Side chains at the interface of a minibinder and Tubby-related protein 3

The target is Tubby-related protein 3 from Nosema, or possibly one domain of it. Its binding site is made of loops and strands that mix aromatic and aliphatic side chains with polar and charged ones. All structures and binding outcomes described here are computed predictions rather than measurements.

Target sequence: MANFEESNTRNYFSNTTRTSPMLISTRIDSSSLLDQSVDIESLLFDPYPVDRVSKGKVTVEKGFCSLYQYENQSNPGRILLYAYRRFCGFEIYRKGESKDFFIGSLKSNLIGTEYVLRTKDGNILSIKYHTAWFKRRKPRTFTVLFYKNVDKVDISKYPIVMRNKEPFHNSESNSYSLNFNGRVTTPSVKNFQLVHPLDPTYITLTFGKISPTTYIMDHTYPLSAFLGFSVALGALDKKLFCD

Starting binder, 94 residues: MTPEERRALLREIEAKLARELARRLGLPSPDEVLPDVRFMVTVNFVKLSDEELERLGRLPADELLEEFLRIVAETEERRRRRQEQGNVSRFRRR

In silico complex, binder last:
């Protein structure tokens, strides 16, 4: 169910730090890149480098107004972004040194099928959940349209389109699966990987449940943590026609 | 070459690719595909040497597009094989 092929967002961080001989480590895996020196401002608001993956998590605190908090492994124990659920959407904040800052809102329609992220710079992205009402037993699909490129130029005429990667269906076990490379340990309809349809092997965002209150959120180029967090909030939100 | 020269070369390659794609698809403007082309070039050409980029930049548009598709296919296959070495997570429909 991949119906939308219109498409924008990029830019880049050059991998200019790979020039010196290094002492041989006994092993290096993809979850532990040695050169993780992206500063917090760039992590939050600039595209993550194309050849690295930012490892993070989102914690959900249920309550009268549910609270969603983003942390990054390179800054352990430090909440970098958070959001409060509001009527039809979320208000999103960043942590500051002396005070916190409102940075945008992710607004939904009443039934939770469309979300729009707005900031002081206008509409940034939208998320559209596609309802397959005649095939409700399939996992949901969604499309994200990006209205700004990585240089923050307005591309609304031809936005970048991404979508969730469709999971494999095993008819013998009546289950759906995606390869999360061991990062996701709990089945959930909220788990997803975000890809550009022209290159479905390049996963820009991985989001998946690891405990009742905690989800991993790993992202890379062209996303910033703010953009990734906003897409994650859409997936976490309750929807009237879906579970 | 310098990082600035490399970036400029990538922009030339992207523009040439977008023009050729728009021509083949019958689109009124390369701008309809340029953001997609730029994304694909960025993620698939990141590890190419300066020498290989210079070679690609000298190709006629139709040959450049064929090389681009080959590089994308090779990169996607490499990523697919790496992903198949990882654990698989499951979920059930509701």
């Amino acid at each position: 169910m991949a119906n939308f092929e219109e498409s924008n967002t990029r830019n880049y961080f050059s991998n200019t730090t790979r020039t010196s001989p290094m002492l041989i480590s006994t092993r290096i895996d993809s979850s532990s890149l040695l050169d993780q020196s992206v500063d917090i401002e760039s992590l939050l608001f600039d595209p993550y480098p194309v050849d690295r993956v930012s490892k993070g998590k989102v914690t959900v605190e249920k309550g009268f107004c549910s609270l969603y908090q983003y942390e990054n492994q390179s800054n352990p124990g430090r909440i970098l972004l958070y959001a409060y659920r509001r009527f039809c959407g979320f208000e999103i904040y960043r942590k500051g040194e002396s005070k916190d800052f409102f940075i945008g809102s992710l607004k939904s329609n009443l039934i939770g099928t469309e979300y729009v992220l707005r900031t002081k710079d206008g509409n940034i992205l939208s998320i559209k959940y596609h309802t397959a009402w005649f095939k409700r037993r399939k996992p949901r699909t969604f499309t994200v349209l990006f209205y700004k490129n990585v240089d923050k130029v307005d591309i609304s005429k031809y936005p970048i389109v991404m979508r969730n990667k469709e999971p494999f269906h095993n008819s013998e076990s009546n289950s759906y699966s995606l390869n999360f490379n061991g990062r996701v340990t709990t089945p959930s309809v909220k788990n997803f990987q975000l890809v550009h349809p022209l290159d479905p092997t390049y996963i820009t965002l991985t989001f998946g449940k690891i405990s009742p209150t905690t989800y991993i959120m790993d992202h890379t180029y062209p996303l910033s943590a703010f953009l990734g967090f906003s897409v994650a909030l859409g997936a976490l939100d309750k929807k009237l026609f879906c579970d | 070459m310098t990082p600035e020269e490399r970036r400029a070369l990538l922009r030339e390659i992207e523009a040439k690719l977008a023009r050729e794609l728009a021509r083949r698809l019958g689109l009124p403007s390369p701008d309809e595909v340029l953001p997609d082309v730029r994304f694909m070039v960025t993620v698939n050409f990141v590890k190419l040497s300066d020498e290989e980029l210079e070679r690609l930049g000298r190709l006629p548009a139709d040959e450049l597009l064929e090389e681009f598709l080959r590089i994308v296919a090779e990169t996607e296959e490499r990523r697919r094989r790496r992903q198949e070495q990882g654990n698989v997570s499951r979920f059930r429909r509701r």

The binder initially meets the target through two helices. Helix 2 lies against target residues including V50, Y158, H196, L198, Y202 and Y221, while helix 4 passes the target's D199 and T201 and reaches the stretch around N179. Each variant is made from the baseline, the best design so far, and compared with it. Mutations are always in the binder.

The first variant combines R38→S and N87→M. R38, in helix 2, has no lasting contact with the target. N87, in helix 4, rests on the target's G182 and shares a backbone hydrogen bond with N181. Following these mutations, the complex is predicted to be more stable, and both enter the baseline. M87 keeps the bond and adds packing against N181, while a shift in pose brings the binder's L69 onto the target's F13. The extra packing may help, but neither mutation can be credited alone.

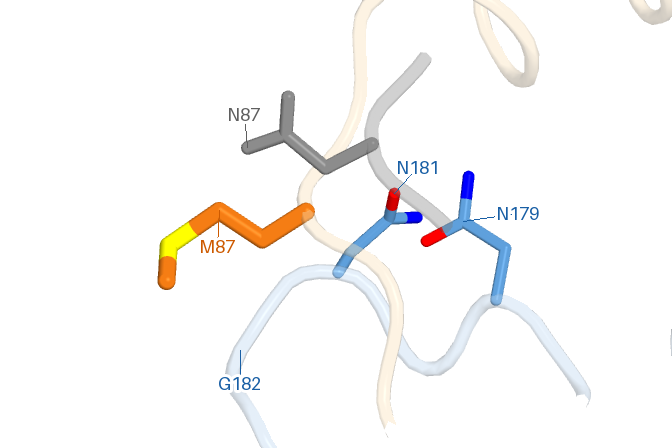
N87→M beside target N179, N181 and G182, with the old side chain gray, the new one orange and the target's residues blue. Each close-up shows one of several predicted models, with close polar atoms joined by dashes; the description keeps to bonds found in a majority of the models.

V46→Y enlarges a helix 2 residue that sits on the target's V50. There is reason to expect that it makes binding stronger, so it is carried forward. Y46 covers both V50 and D51 as the pose adjusts. A broad ring with a polar tip plausibly suits a spot where nonpolar and acidic residues adjoin.

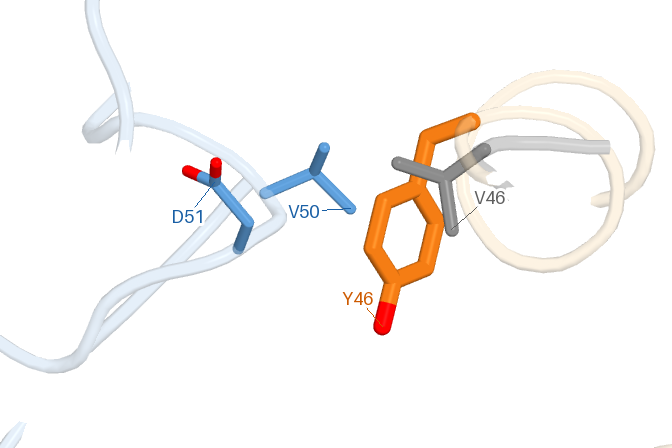
V46→Y with target V50 and D51, the old binder overlaid on the new pose.

E32→N and D36→E alter two acids in helix 2. E32 hydrogen-bonds to the target's Y158, and D36 bonds to the target's H196 while touching L198. When the pair is introduced into the baseline, predicted binding is greatly weakened. N32 loses hold of Y158, E36 retains only L198, and other helix 2 contacts disappear. The lost hydrogen bonds may have kept the helix seated.

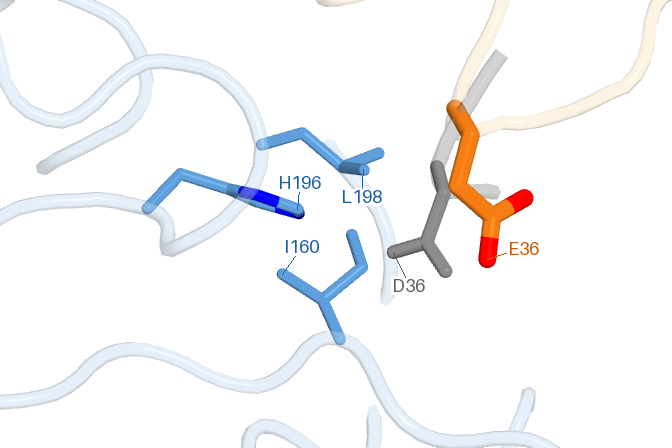
D36→E with target I160, H196 and L198.

The next variant carries R7→K and V43→Q. R7, in helix 1, hydrogen-bonds to the target's T19, and V43, in helix 2, nestles among the target's V50, Y202 and Y221. Due to these mutations, the modelled interaction is severely undermined. K7 only grazes the target's D151. Q43 bonds to the target's D199 but leaves V50 and Y221, suggesting that an amide is a poor substitute for nonpolar packing here.

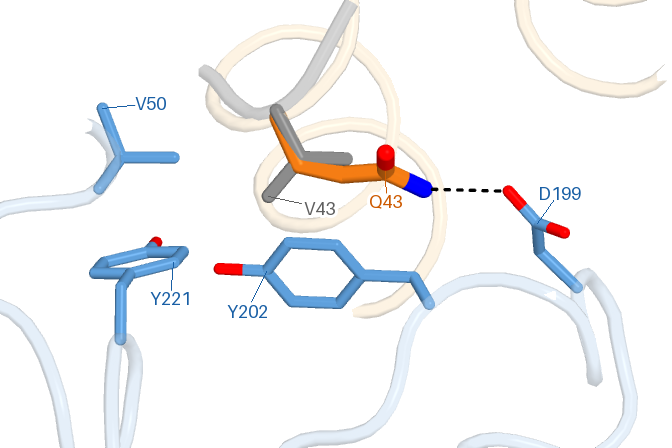
V43→Q with target V50, D199, Y202 and Y221.

R79→L and R90→E replace two arginines in helix 4. R79 forms a salt bridge with the target's D199 and lies against T201 and Y202, whereas R90 has no regular partner. Upon mutation, the complex is expected to form far less readily. L79 keeps only T201, and E90 brushes the target's S175, Y176 and P187. Losing the salt bridge is a likely cause, though the charge reversal may contribute.

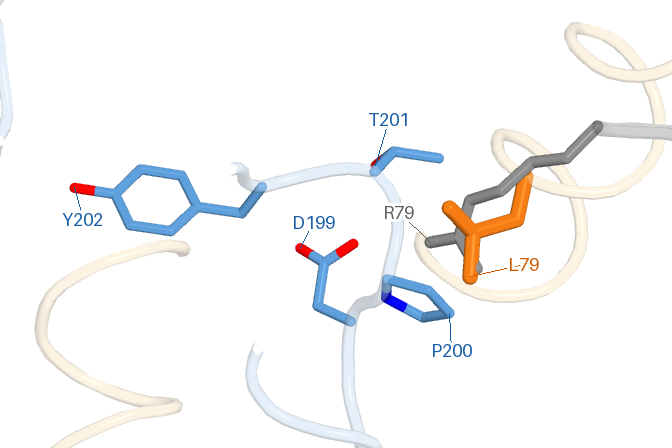
R79→L with target D199, P200, T201 and Y202.

L9→R puts a charge at a helix 1 position with no lasting target contact. According to the prediction, this variant binds far worse than the baseline. R9 finds no partner either, so contacts do not explain the result. The leucine might support the binder's own fold.

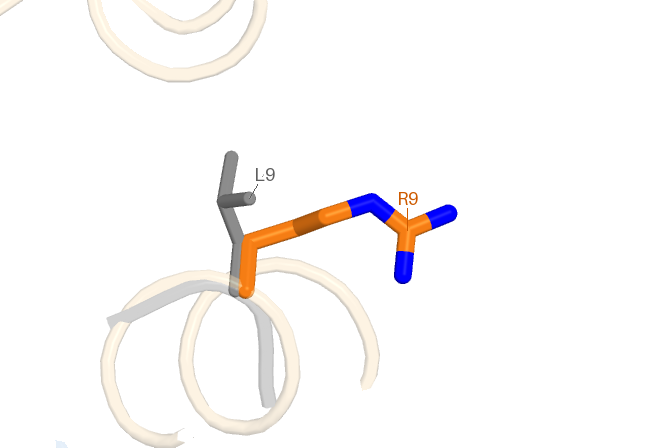
L9→R, with the old binder overlaid on the new pose and no target residue near enough to draw.

V43→L and Y46→H change two residues that share the target's V50, with V43 also touching Y202 and Y221, and Y46 touching D51. Following these mutations, the modelled complex is less stable. The binder takes a different pose, in which H46 keeps V50 and hydrogen-bonds to D51, but L43 touches only Y202. Leucine branches farther from the backbone than valine, so shape may matter as well as hydrophobicity.

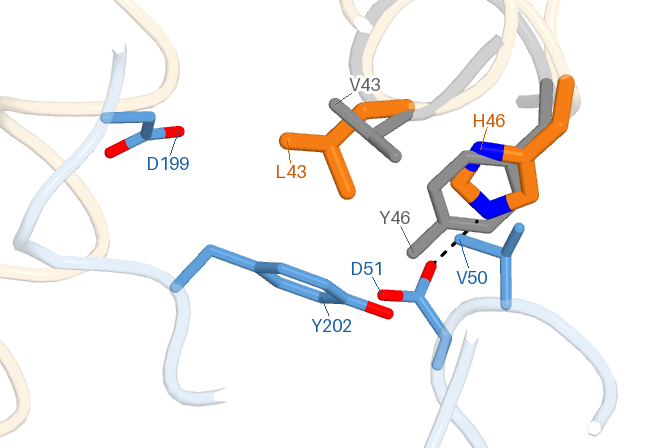
V43→L and Y46→H with target V50, D51, D199 and Y202, the old binder overlaid on the new pose.

D36→E now appears with E12→R. D36 engages the target's H196 and L198, while E12, in helix 1, has no consistent contact. There is reason to expect that this pair makes binding much weaker. R12 gains no partner, and E36 keeps the H196 bond but loses L198. In both variants containing it, glutamate preserves only part of what aspartate does, hinting that it is too long, although it is never tested alone.

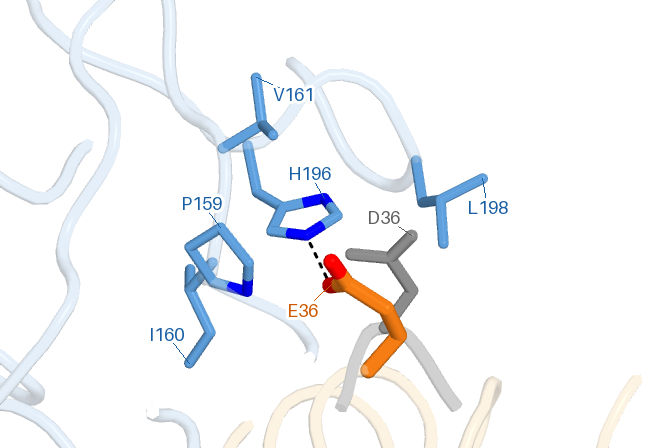
D36→E with target P159, I160, V161, H196 and L198.

R7→Y and D31→L remove two charges. R7 bonds to the target's T19, and D31, in helix 2, leans on the target's Y158. When they are introduced, predicted binding is essentially unchanged, and the baseline stays. Y7 lies against the target's Y12 and M22, and L31 against its M1 and Y158. New packing may simply offset the lost hydrogen bond.

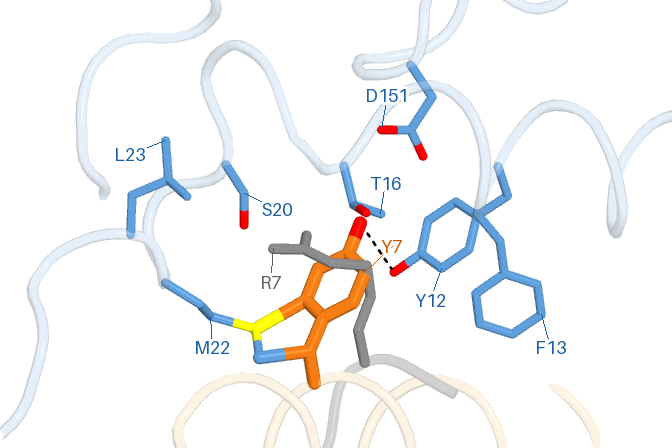
R7→Y with nearby target residues including Y12, F13, M22 and D151.

E76→I replaces a helix 4 acid that sits against the target's D199, despite their like charges. Due to this mutation, the predicted interaction is badly undermined. The variant cannot be placed reliably on the target, so no new contacts can explain the loss. Removing an apparent repulsion is no guarantee of a gain.

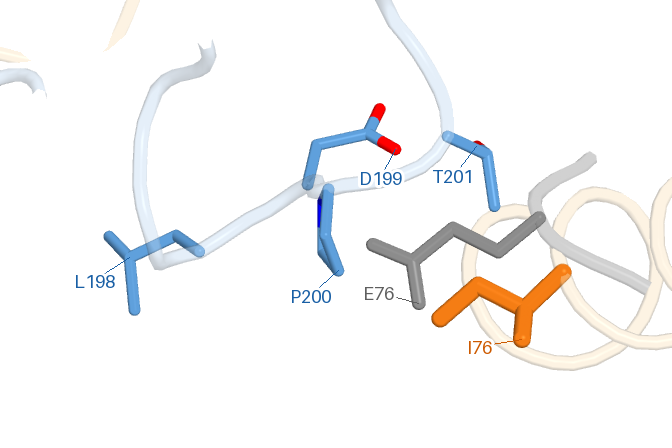
E76→I with target L198, D199, P200 and T201, the variant overlaid on the baseline pose.

E76→K and R79→L change both that acid and the arginine that bridges to the target's D199. Upon this double mutation, the complex is predicted to form much less readily. K76 only skims the target's L198, and L79 rests on its P200 and T201. Neither engages D199, so the lysine apparently cannot stand in for the arginine.

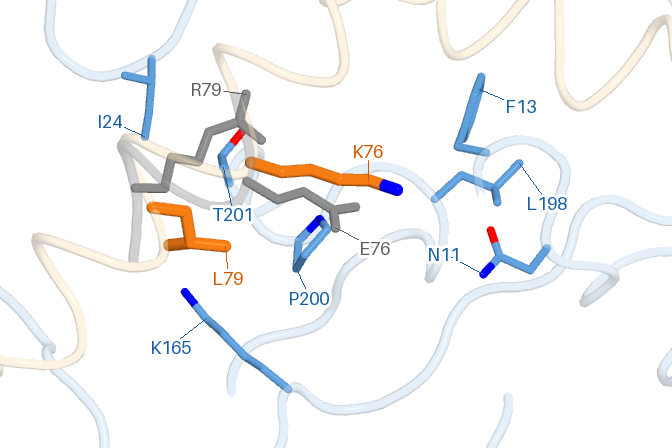
E76→K and R79→L with target residues including K165, L198, P200 and T201.

A8→I adds bulk at a helix 1 position without a regular target partner. According to the prediction, the variant binds about as well as the baseline, and it is not kept. I8 also makes no lasting contact, which probably explains the lack of effect.

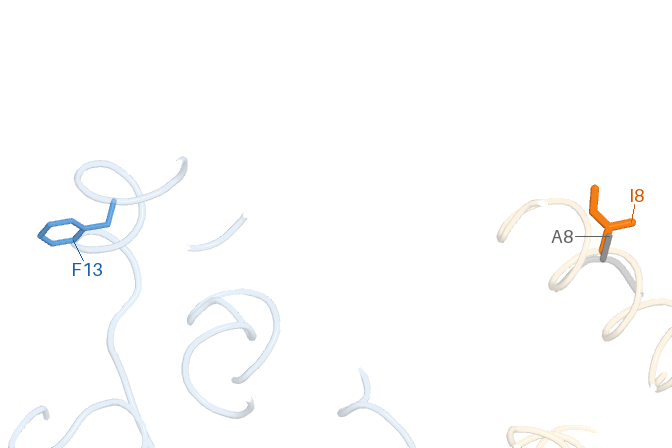
A8→I with target F13.

V43→I comes together with L69→R. V43 touches the target's V50, Y202 and Y221, while L69, in helix 4, has no steady partner in this baseline. Following these mutations, the computed complex is more stable, and both are adopted. I43 keeps all of valine's contacts and reaches the target's D199, whereas R69 stays unengaged. Isoleucine retains valine's branching and adds a carbon, so it may fill the space better, though R69 could contribute indirectly.

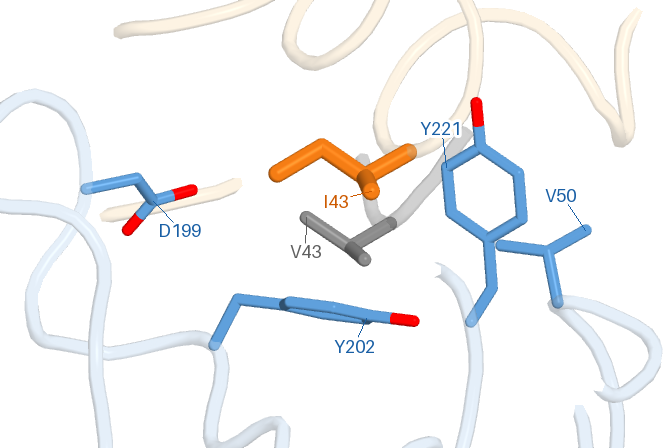
V43→I with target V50, D199, Y202 and Y221.

D31→G and K47→L alter peripheral residues. D31 now only grazes the target's Y158, and K47, in a loop, brushes the target's S20, P21 and L23. There is reason to expect that the pair makes binding weaker. Neither new residue holds a contact, and a salt bridge from the binder's R11 to the target's D151 is lost. Glycine might also loosen helix 2.

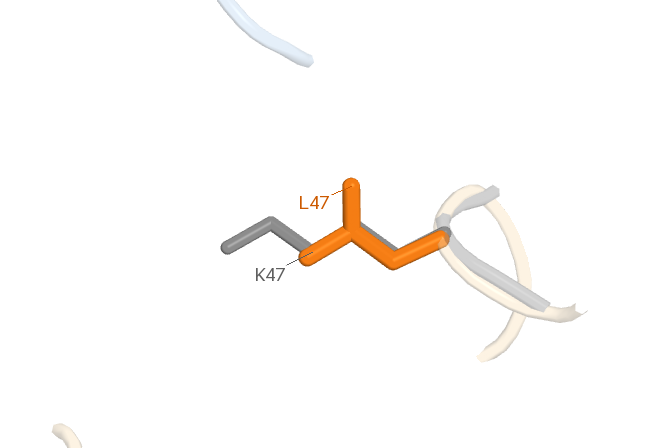
K47→L, with the old binder overlaid on the new pose and no target residue near enough to draw.

F39→N is paired with K47→M. F39, in helix 2, presses against the target's H196, Y202, T204 and P222, and K47 has the same glancing contacts as before. When these mutations enter the baseline, modelled binding is sharply weakened, so they are dropped. N39 hydrogen-bonds to H196 but loses the other partners, M47 has none, and the binder's D36 no longer bonds to H196. A small amide probably cannot replace the ring's broad surface.

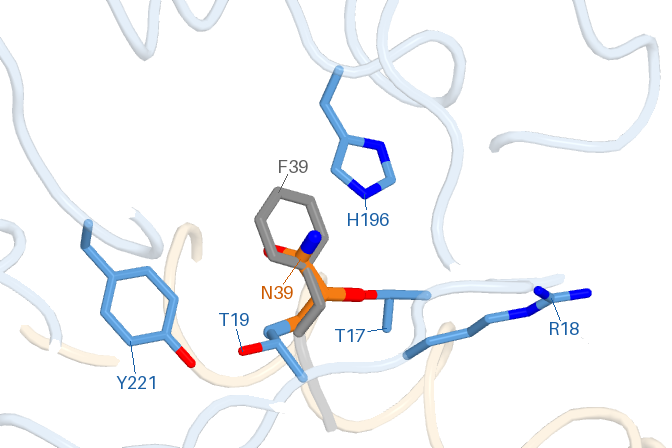
F39→N with target T17, R18, T19, H196 and Y221, the old binder overlaid on the new pose.

D31→T and T42→V both lie in helix 2. D31 skims the target's Y158, and T42 touches and hydrogen-bonds to the target's Y221. Due to these mutations, the interaction is predicted to be heavily undermined. T31 still skims Y158, and V42 meets the target's V50 and Y221 without the bond. The binder's R11 salt bridge also disappears. Valine resembles threonine in shape, so the missing hydroxyl is a plausible cause, though not an isolated one.

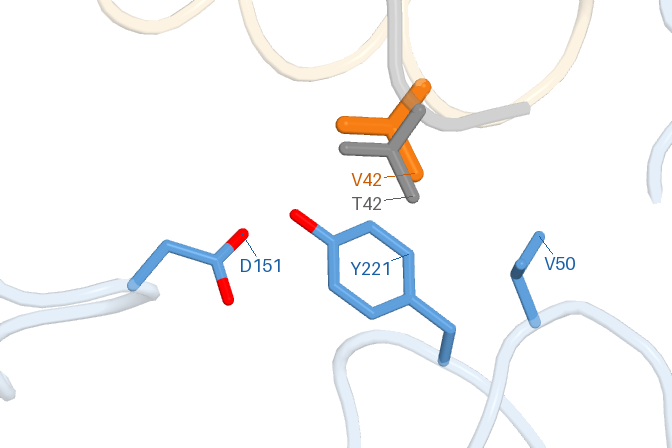
T42→V with target V50, D151 and Y221.

The best design overall carries R38→S, V43→I, V46→Y, L69→R and N87→M. It is predicted to bind far better than the starting binder, with a confidently modelled interface in which M87 now rests on the target's F168.

Final sequence: MTPEERRALLREIEAKLARELARRLGLPSPDEVLPDVSFMVTINFYKLSDEELERLGRLPADELLEEFRRIVAETEERRRRRQEQGMVSRFRRR

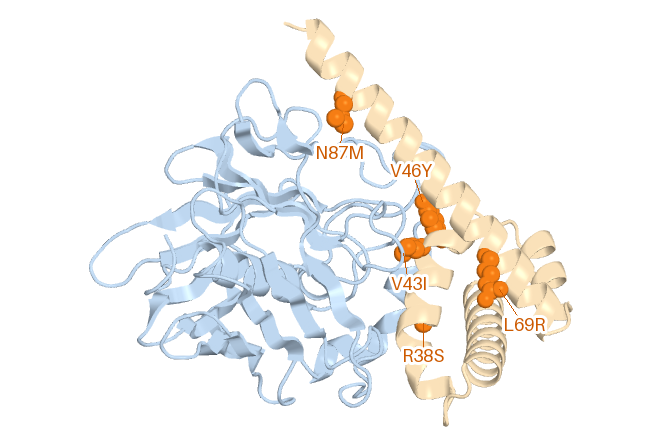
The final complex, with the target pale blue, the binder pale orange and the side chains that differ from the start as orange spheres.

Against this target, the predictions favor a closely fitted helix 2. They prefer an aromatic ring at binder position 39, a nonpolar side chain branched near the backbone at 43, and tyrosine at 46, the only gain traced to a single mutation. Short polar residues complete that face, with D36 bonding to the target's H196 and T42 to its Y221. On helix 4, they favor keeping both R79 and E76 beside the target's D199, and methionine is accommodated at 87.

They disfavor isoleucine at binder position 76 and arginine at 9. With less certainty, because these mutations come in pairs, they also disfavor amides at 39 and 43, leucine at 43 or 79, glutamate at 36, valine at 42, and glycine at 31 combined with leucine at 47.